Interviewer: The target is an Immunity protein 35 domain-containing protein from Flavobacteriales: MNLTEKEAIELGLKIMKDISFLFDESDNIIAVYTDKSETKVISNNSWLVGFPYGKEDYGRNVGANLIIDDELKKGIDISFRNGSITLGYDEEKDKYFVAKKFP

The starting nanobody, numbered sequentially along its chain, is: EVQLVESGGGLVQAGGSLRLSCAASGFTVSEKNIYWYRQAPGKQRVVVASIARVGKIYYSNSVKGRFTISRDNAKNTVYLQMNSLKPEDTAVYYCARLDLDLGFPDMHWGQGTQVTVSS

Computed backbone of the complex, before any changes:
Amino acid sequence: MNLTEKEAIELGLKIMKDISFLFDESDNIIAVYTDKSETKVISNNSWLVGFPYGKEDYGRNVGANLIIDDELKKGIDISFRNGSITLGYDEEKDKYFVAKKFP
Amino acid sequence: EVQLVESGGGLVQAGGSLRLSCAASGFTVSEKNIYWYRQAPGKQRVVVASIARVGKIYYSNSVKGRFTISRDNAKNTVYLQMNSLKPEDTAVYYCARLDLDLGFPDMHWGQGTQVTVSS
Repeated sequence: MNLTEKEAIELGLKIMKDISFLFDESDNIIAVYTDKSETKVISNNSWLVGFPYGKEDYGRNVGANLIIDDELKKGIDISFRNGSITLGYDEEKDKYFVAKKFP
Repeated sequence: EVQLVESGGGLVQAGGSLRLSCAASGFTVSEKNIYWYRQAPGKQRVVVASIARVGKIYYSNSVKGRFTISRDNAKNTVYLQMNSLKPEDTAVYYCARLDLDLGFPDMHWGQGTQVTVSS
């Protein structure tokens, strides 16, 4: 683990603020450390940070999954029910932005 | 039905040891990422250790060198060996399983086991 859990959550909050992604701030945010071998969608060990933003679909949580690459210490991607976002980072402004959006 | 049942908590003197067990049912423990979290009074639940499906092990910096996570696939059980315990280790310890089936990190939690470390 290169980032701590607290650092991953703090970076996640910054990213969501930078791109103006709304979520339910009253819920606990869970950061889950994931080995790169566990999924096909990550290149390095990563923090998966869940951001709830809706009423639970009966028996299920609803929210966004932010992937933070632990080696690069950067946000990569956000997935959610209706699509996904590929993140870009402007180093001069220290600000994340939406690089690509599906749909 | 997915269940995780923690046991082995209790009261122990500082410097002592405890072994926590997380008995899983309704799934095979080696097929999922399994986590130990803890929640100290008045604080958020935070990660302590994890064992990935492929067997890779990760620790938080606060417990590295003192705690050991292990997995016994024959017993479908994950353990947390806690050595050199400190009063700041006092918390409810939770076992959890990560599900990613819906593209959102969804955790199945156990009920927790209390660990109290006295000075």

Designer: Every structure and outcome here is a prediction, untested by experiment.

Interviewer: The binder's D101, in CDR3, has no steady contact with the target. Is D101W expected to enhance or reduce affinity?

Designer: It is expected to reduce it. The candidate has no reliable bound pose, so contacts cannot explain why. The start remains the working design.

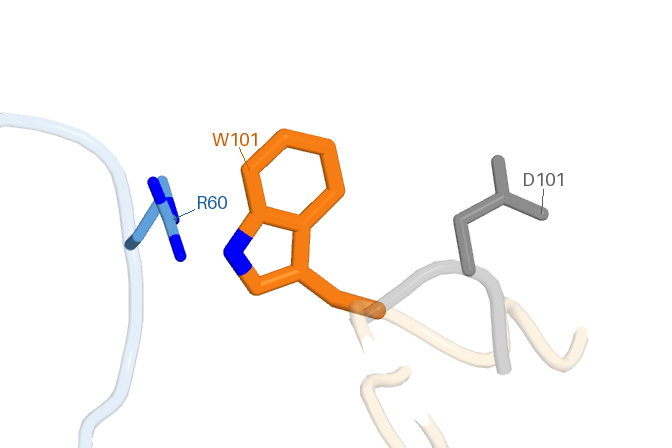
D101W overlaid on the earlier pose near target R60, with the old side chain gray, the new one orange and target residues blue. These views use one predicted model apiece and draw its polar contacts as dashes; the text goes by what most predictions agree on, which may be fewer bonds.

Interviewer: A52 in CDR2 rests against target E38, and L102 in CDR3 against target R60. If A52G and L102M were the only differences, would binding remain the same?

Designer: No, predicted binding decreases, and the pose is uncertain. Glycine removes a methyl group and methionine is more flexible than leucine, so either could loosen the fit.

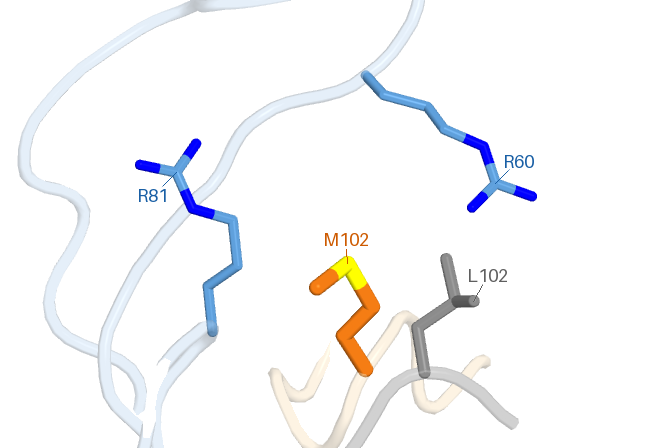
L102M with target R60 and R81.

Interviewer: P105 in CDR3 sits against target L48, G50 and N65. Might P105E bind more poorly?

Designer: Yes, poorer binding is expected, with no clear pose. Glutamate probably sacrifices the ring's rigidity while bringing charge to a partly nonpolar surface.

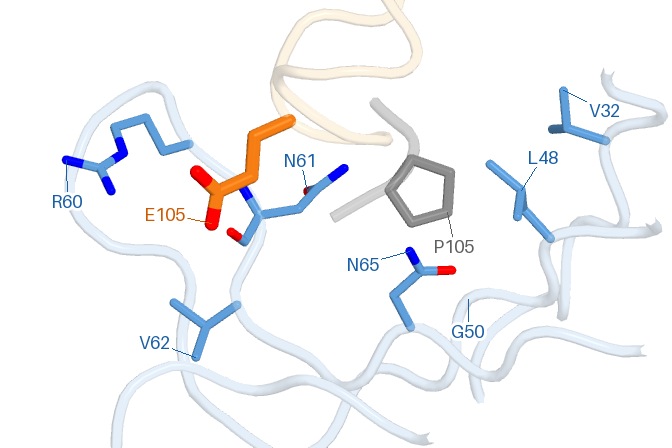
P105E overlaid on the earlier pose, with target residues including V32, L48, G50 and N65.

Interviewer: Back to the binder's A52, beside target E38: does A52P improve binding?

Designer: No, it is predicted to bind far worse. No dependable pose emerges, but proline restricts the backbone and removes its amide hydrogen, which may distort CDR2.

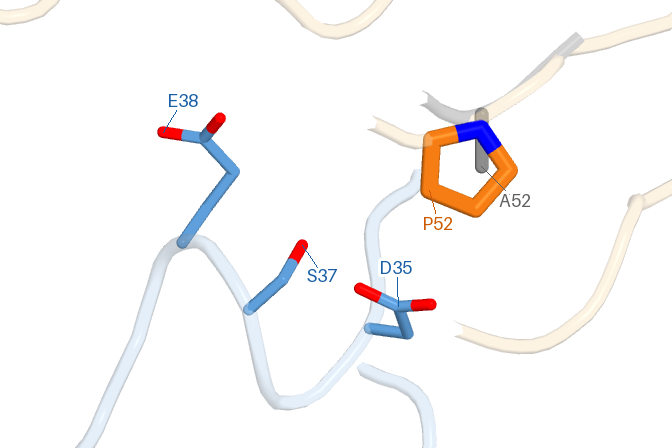
A52P with target D35, S37 and E38.

Interviewer: R53 in CDR2 makes a salt bridge and a backbone hydrogen bond with target E38. F104 in CDR3 covers target G50, N61, G63 and A64. Should R53Y with F104I raise or lower affinity?

Designer: Predicted affinity falls sharply, and the placement is unresolved. Tyrosine cannot form the salt bridge and isoleucine lacks the flat ring; either loss could be responsible.

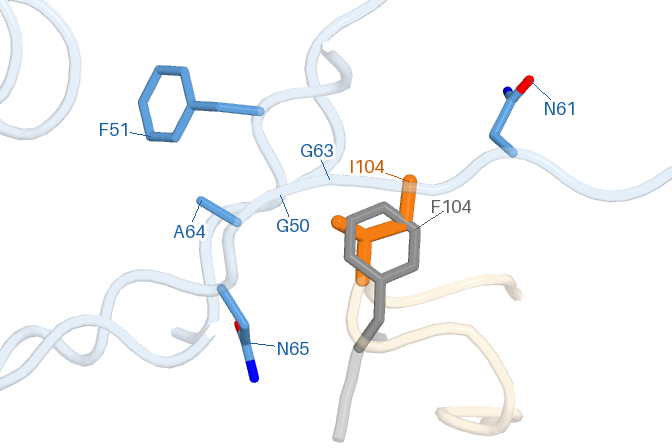
F104I with target residues including G50, N61, G63 and A64.

Interviewer: G103 in CDR3 only grazes target N65 and S79. With G103L alone, would binding stay the same?

Designer: No, computed binding drops steeply. With no trustworthy pose, I can only infer that the loop needs glycine's small size or backbone freedom.

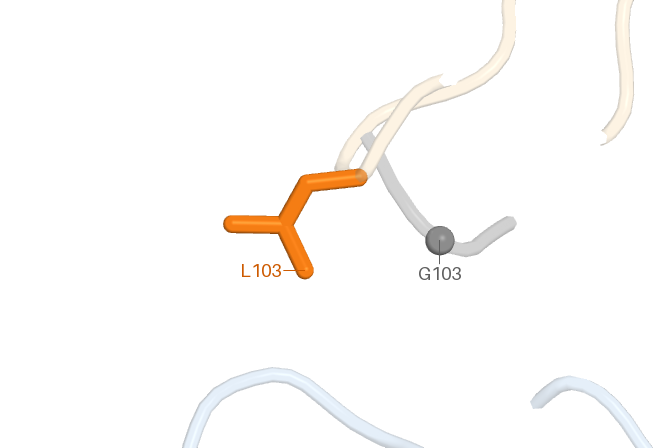
G103L overlaid on the earlier pose.

Interviewer: K56 in CDR2 leans on target D35. Might K56T weaken binding?

Designer: No, predicted binding is similar. Threonine hydrogen-bonds to target D35, which binder A52 now also touches, while binder F104 loses target N61. These changes may cancel out, and we keep the starting design.

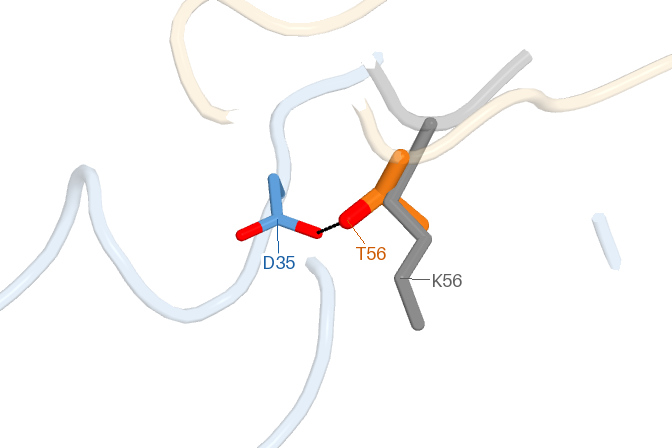
K56T with target D35.

Interviewer: Y59 in CDR2 just brushes target M1. Does Y59I make the nanobody bind better?

Designer: Yes, modelled binding goes up, and this becomes the working design. The contacts don't explain it: isoleucine has no steady partner, and binder V54 and F104 lose touch with target S37 and G50, respectively.

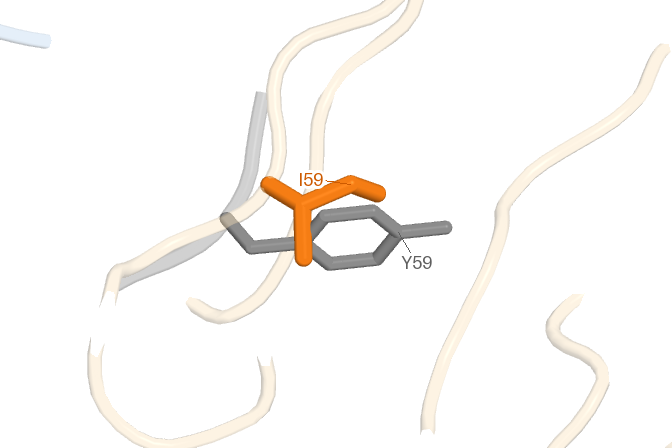
Y59I on the binder.

Interviewer: Y35 in CDR1 touches target V32 and hydrogen-bonds to the backbone of target Y33. Binder F104 now lies against target N61, V62, G63 and N65. Is Y35R with F104L expected to help or hurt?

Designer: It is expected to hurt binding greatly, leaving no convincing pose. Both substitutions remove an aromatic ring from the interface, which probably costs packing, though I can't separate their effects.

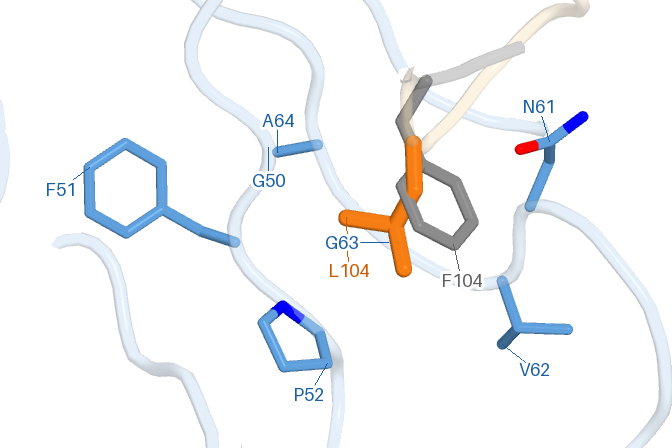
F104L with target residues including P52, N61, V62 and G63.

Interviewer: Binder R53 pairs with target E38. Y58 in CDR2 contacts target Y33, D35 and N45, hydrogen-bonding to the latter two. Would binding be unchanged by R53K plus Y58E?

Designer: No, a large decrease is predicted, with an uncertain pose. Glutamate may repel target D35, and lysine may pair less well than arginine, but this candidate isolates neither.

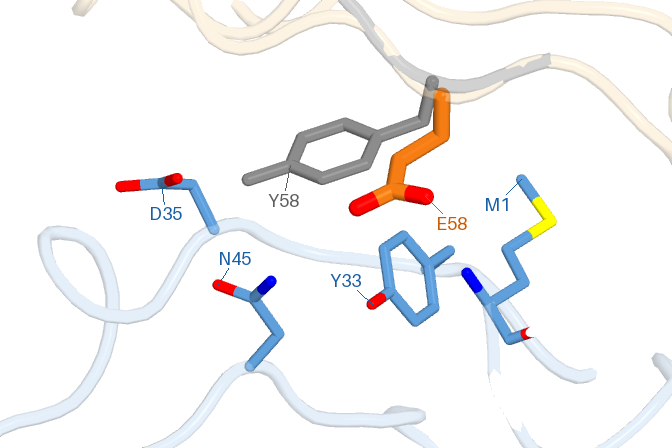
Y58E overlaid on the earlier pose, with target M1, Y33, D35 and N45.

Interviewer: Binder K56 now scarcely reaches target D35, and M107 in CDR3 rests on target V32. Might K56R with M107L bind more poorly?

Designer: No, it is predicted to bind better, and both join the working design. Arginine forms a salt bridge with target D35, leucine touches target I30 as well as V32, and binder F104 regains target G50. Charge pairing, broader nonpolar packing or both could account for the gain.

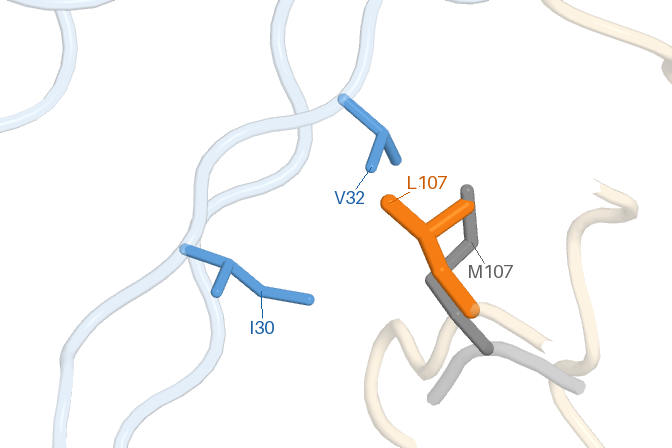
M107L with target I30 and V32.

Interviewer: Binder I59 has no steady target contact. Is the reversal, I59Y, expected to enhance or reduce affinity?

Designer: It is expected to do neither, so isoleucine stays. Tyrosine again only skims target M1. Isoleucine's earlier advantage apparently depends on the surrounding sequence.

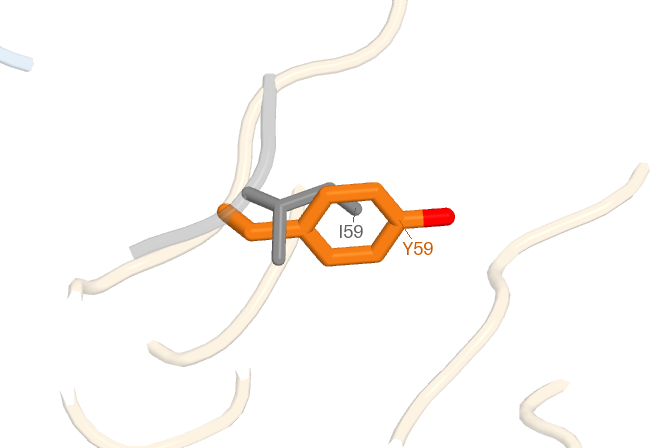
I59Y on the binder.

Interviewer: Binder Y58 still touches target Y33 and hydrogen-bonds to target D35 and N45. If Y58H were the only difference, would binding hold steady?

Designer: No, predicted binding increases, and histidine is carried forward. It keeps the contact with target Y33 and the bond to D35 but gives up N45. Binder V54 and R56 gain packing against target S37 and D35, while framework V47 loses its backbone bond to target E5. The smaller ring may let CDR2 settle closer.

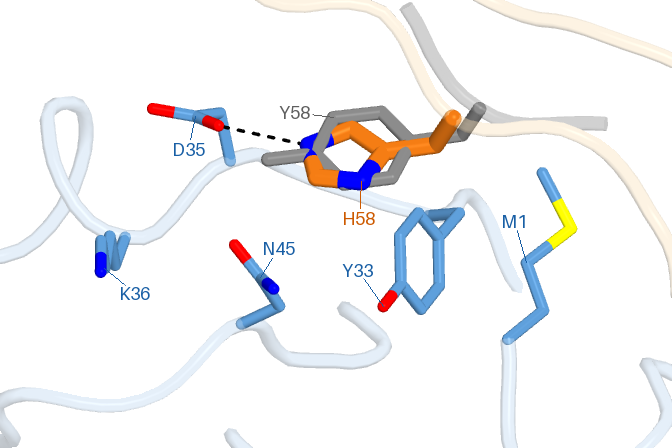
Y58H with target M1, Y33, D35, K36 and N45.

Interviewer: Binder D101 still lacks a steady partner. Does D101W improve binding in this working design?

Designer: Yes, computed binding rises, and we keep it. Tryptophan lies against target R60, plausibly because aromatic rings suit arginine. Binder F104 gains target I30 and P52, binder P105 trades target N65 for I30, and binder L100 loses target L48. The same substitution fares worse in the starting design, so its benefit seems to depend on one or more of those adopted since.

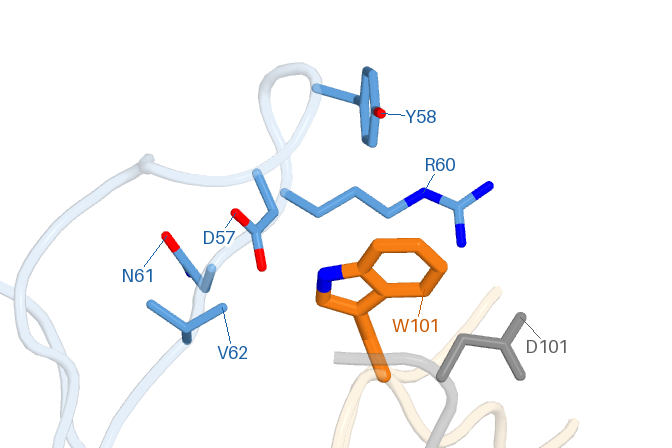
D101W with target D57, Y58, R60, N61 and V62.

Interviewer: Binder H58 touches target M1 and Y33 and hydrogen-bonds to target D35. Should H58M strengthen or weaken binding?

Designer: It is expected to weaken it. Methionine keeps both packing partners but loses the hydrogen bond, a likely cause. Some CDR3 contacts also shift or disappear.

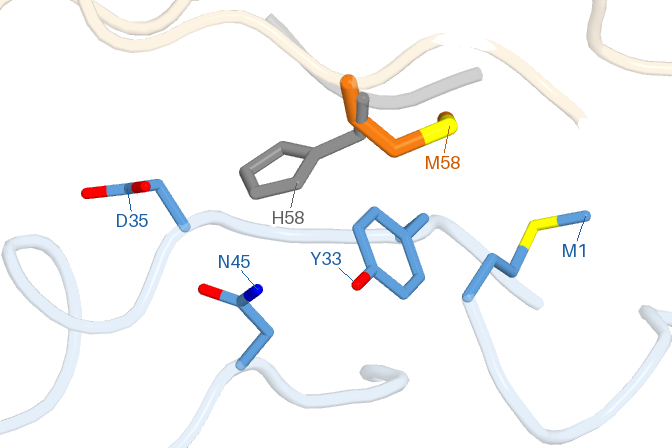
H58M with target M1, Y33, D35 and N45.

Interviewer: Binder A52 now sits against target D35. Would A52N leave binding as it is?

Designer: No, predicted binding falls a long way. Asparagine hydrogen-bonds to target S37 and E38, and binder N33 also bonds to that glutamate. However, binder R56 loses its salt bridge to target D35, and binder V54 leaves target S37. The larger side chain probably displaces CDR2, costing more than the new bonds return.

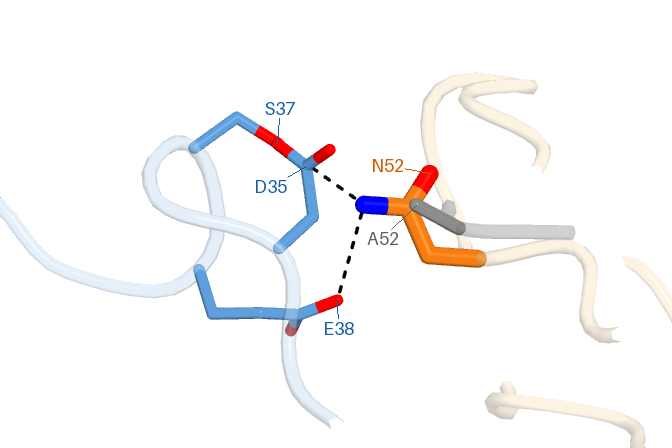
A52N with target D35, S37 and E38.

Interviewer: Take binder H58 again, with its target partners M1, Y33 and D35. Might H58Q bind more poorly?

Designer: Yes, poorer binding is expected. Glutamine touches target M1 and Y33 and bonds to the M1 backbone, but not to D35, and CDR3 loses some packing on target I30 and N65. As with methionine, the missing D35 bond may matter.

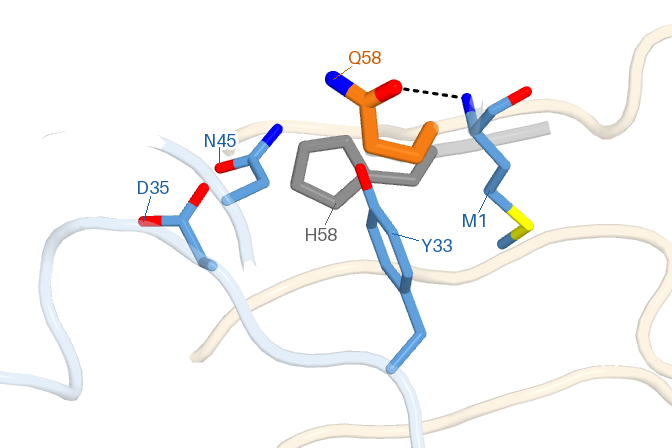
H58Q with target M1, Y33, D35 and N45.

Interviewer: Which candidate is best overall?

Designer: The one carrying K56R, Y58H, Y59I, D101W and M107L. It is predicted to bind far better than the start, with a confidently modelled interface.

Its sequence is: EVQLVESGGGLVQAGGSLRLSCAASGFTVSEKNIYWYRQAPGKQRVVVASIARVGRIHISNSVKGRFTISRDNAKNTVYLQMNSLKPEDTAVYYCARLDLWLGFPDLHWGQGTQVTVSS

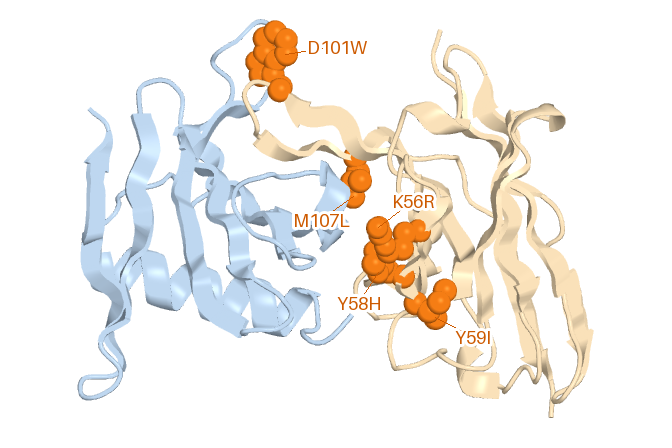
The final complex, with the target pale blue, the binder pale orange and side chains that differ from the start as orange spheres.

Interviewer: What does this target want from a binder?

Designer: Facing the target's acidic D35 and E38, the predictions favor a CDR2 with arginines at 53 and 56, a small alanine at 52, and a histidine at 58 that bonds to target D35 while touching Y33. Binder Y35 adds a bond to the backbone of target Y33.

In CDR3, they favor nonpolar packing: F104 spread across target G50 to P52 and N61 to G63, P105 and L107 over target I30 and V32, and, in this sequence context, W101 against target R60. Binder G103 lies in a stretch whose backbone bonds to target N65.

They disfavor proline or asparagine at binder position 52, methionine or glutamine at 58, leucine at 103 and glutamate at 105. The preferences for binder Y35, R53, R56, F104 and L107 are less certain, because they rest on contacts and paired substitutions.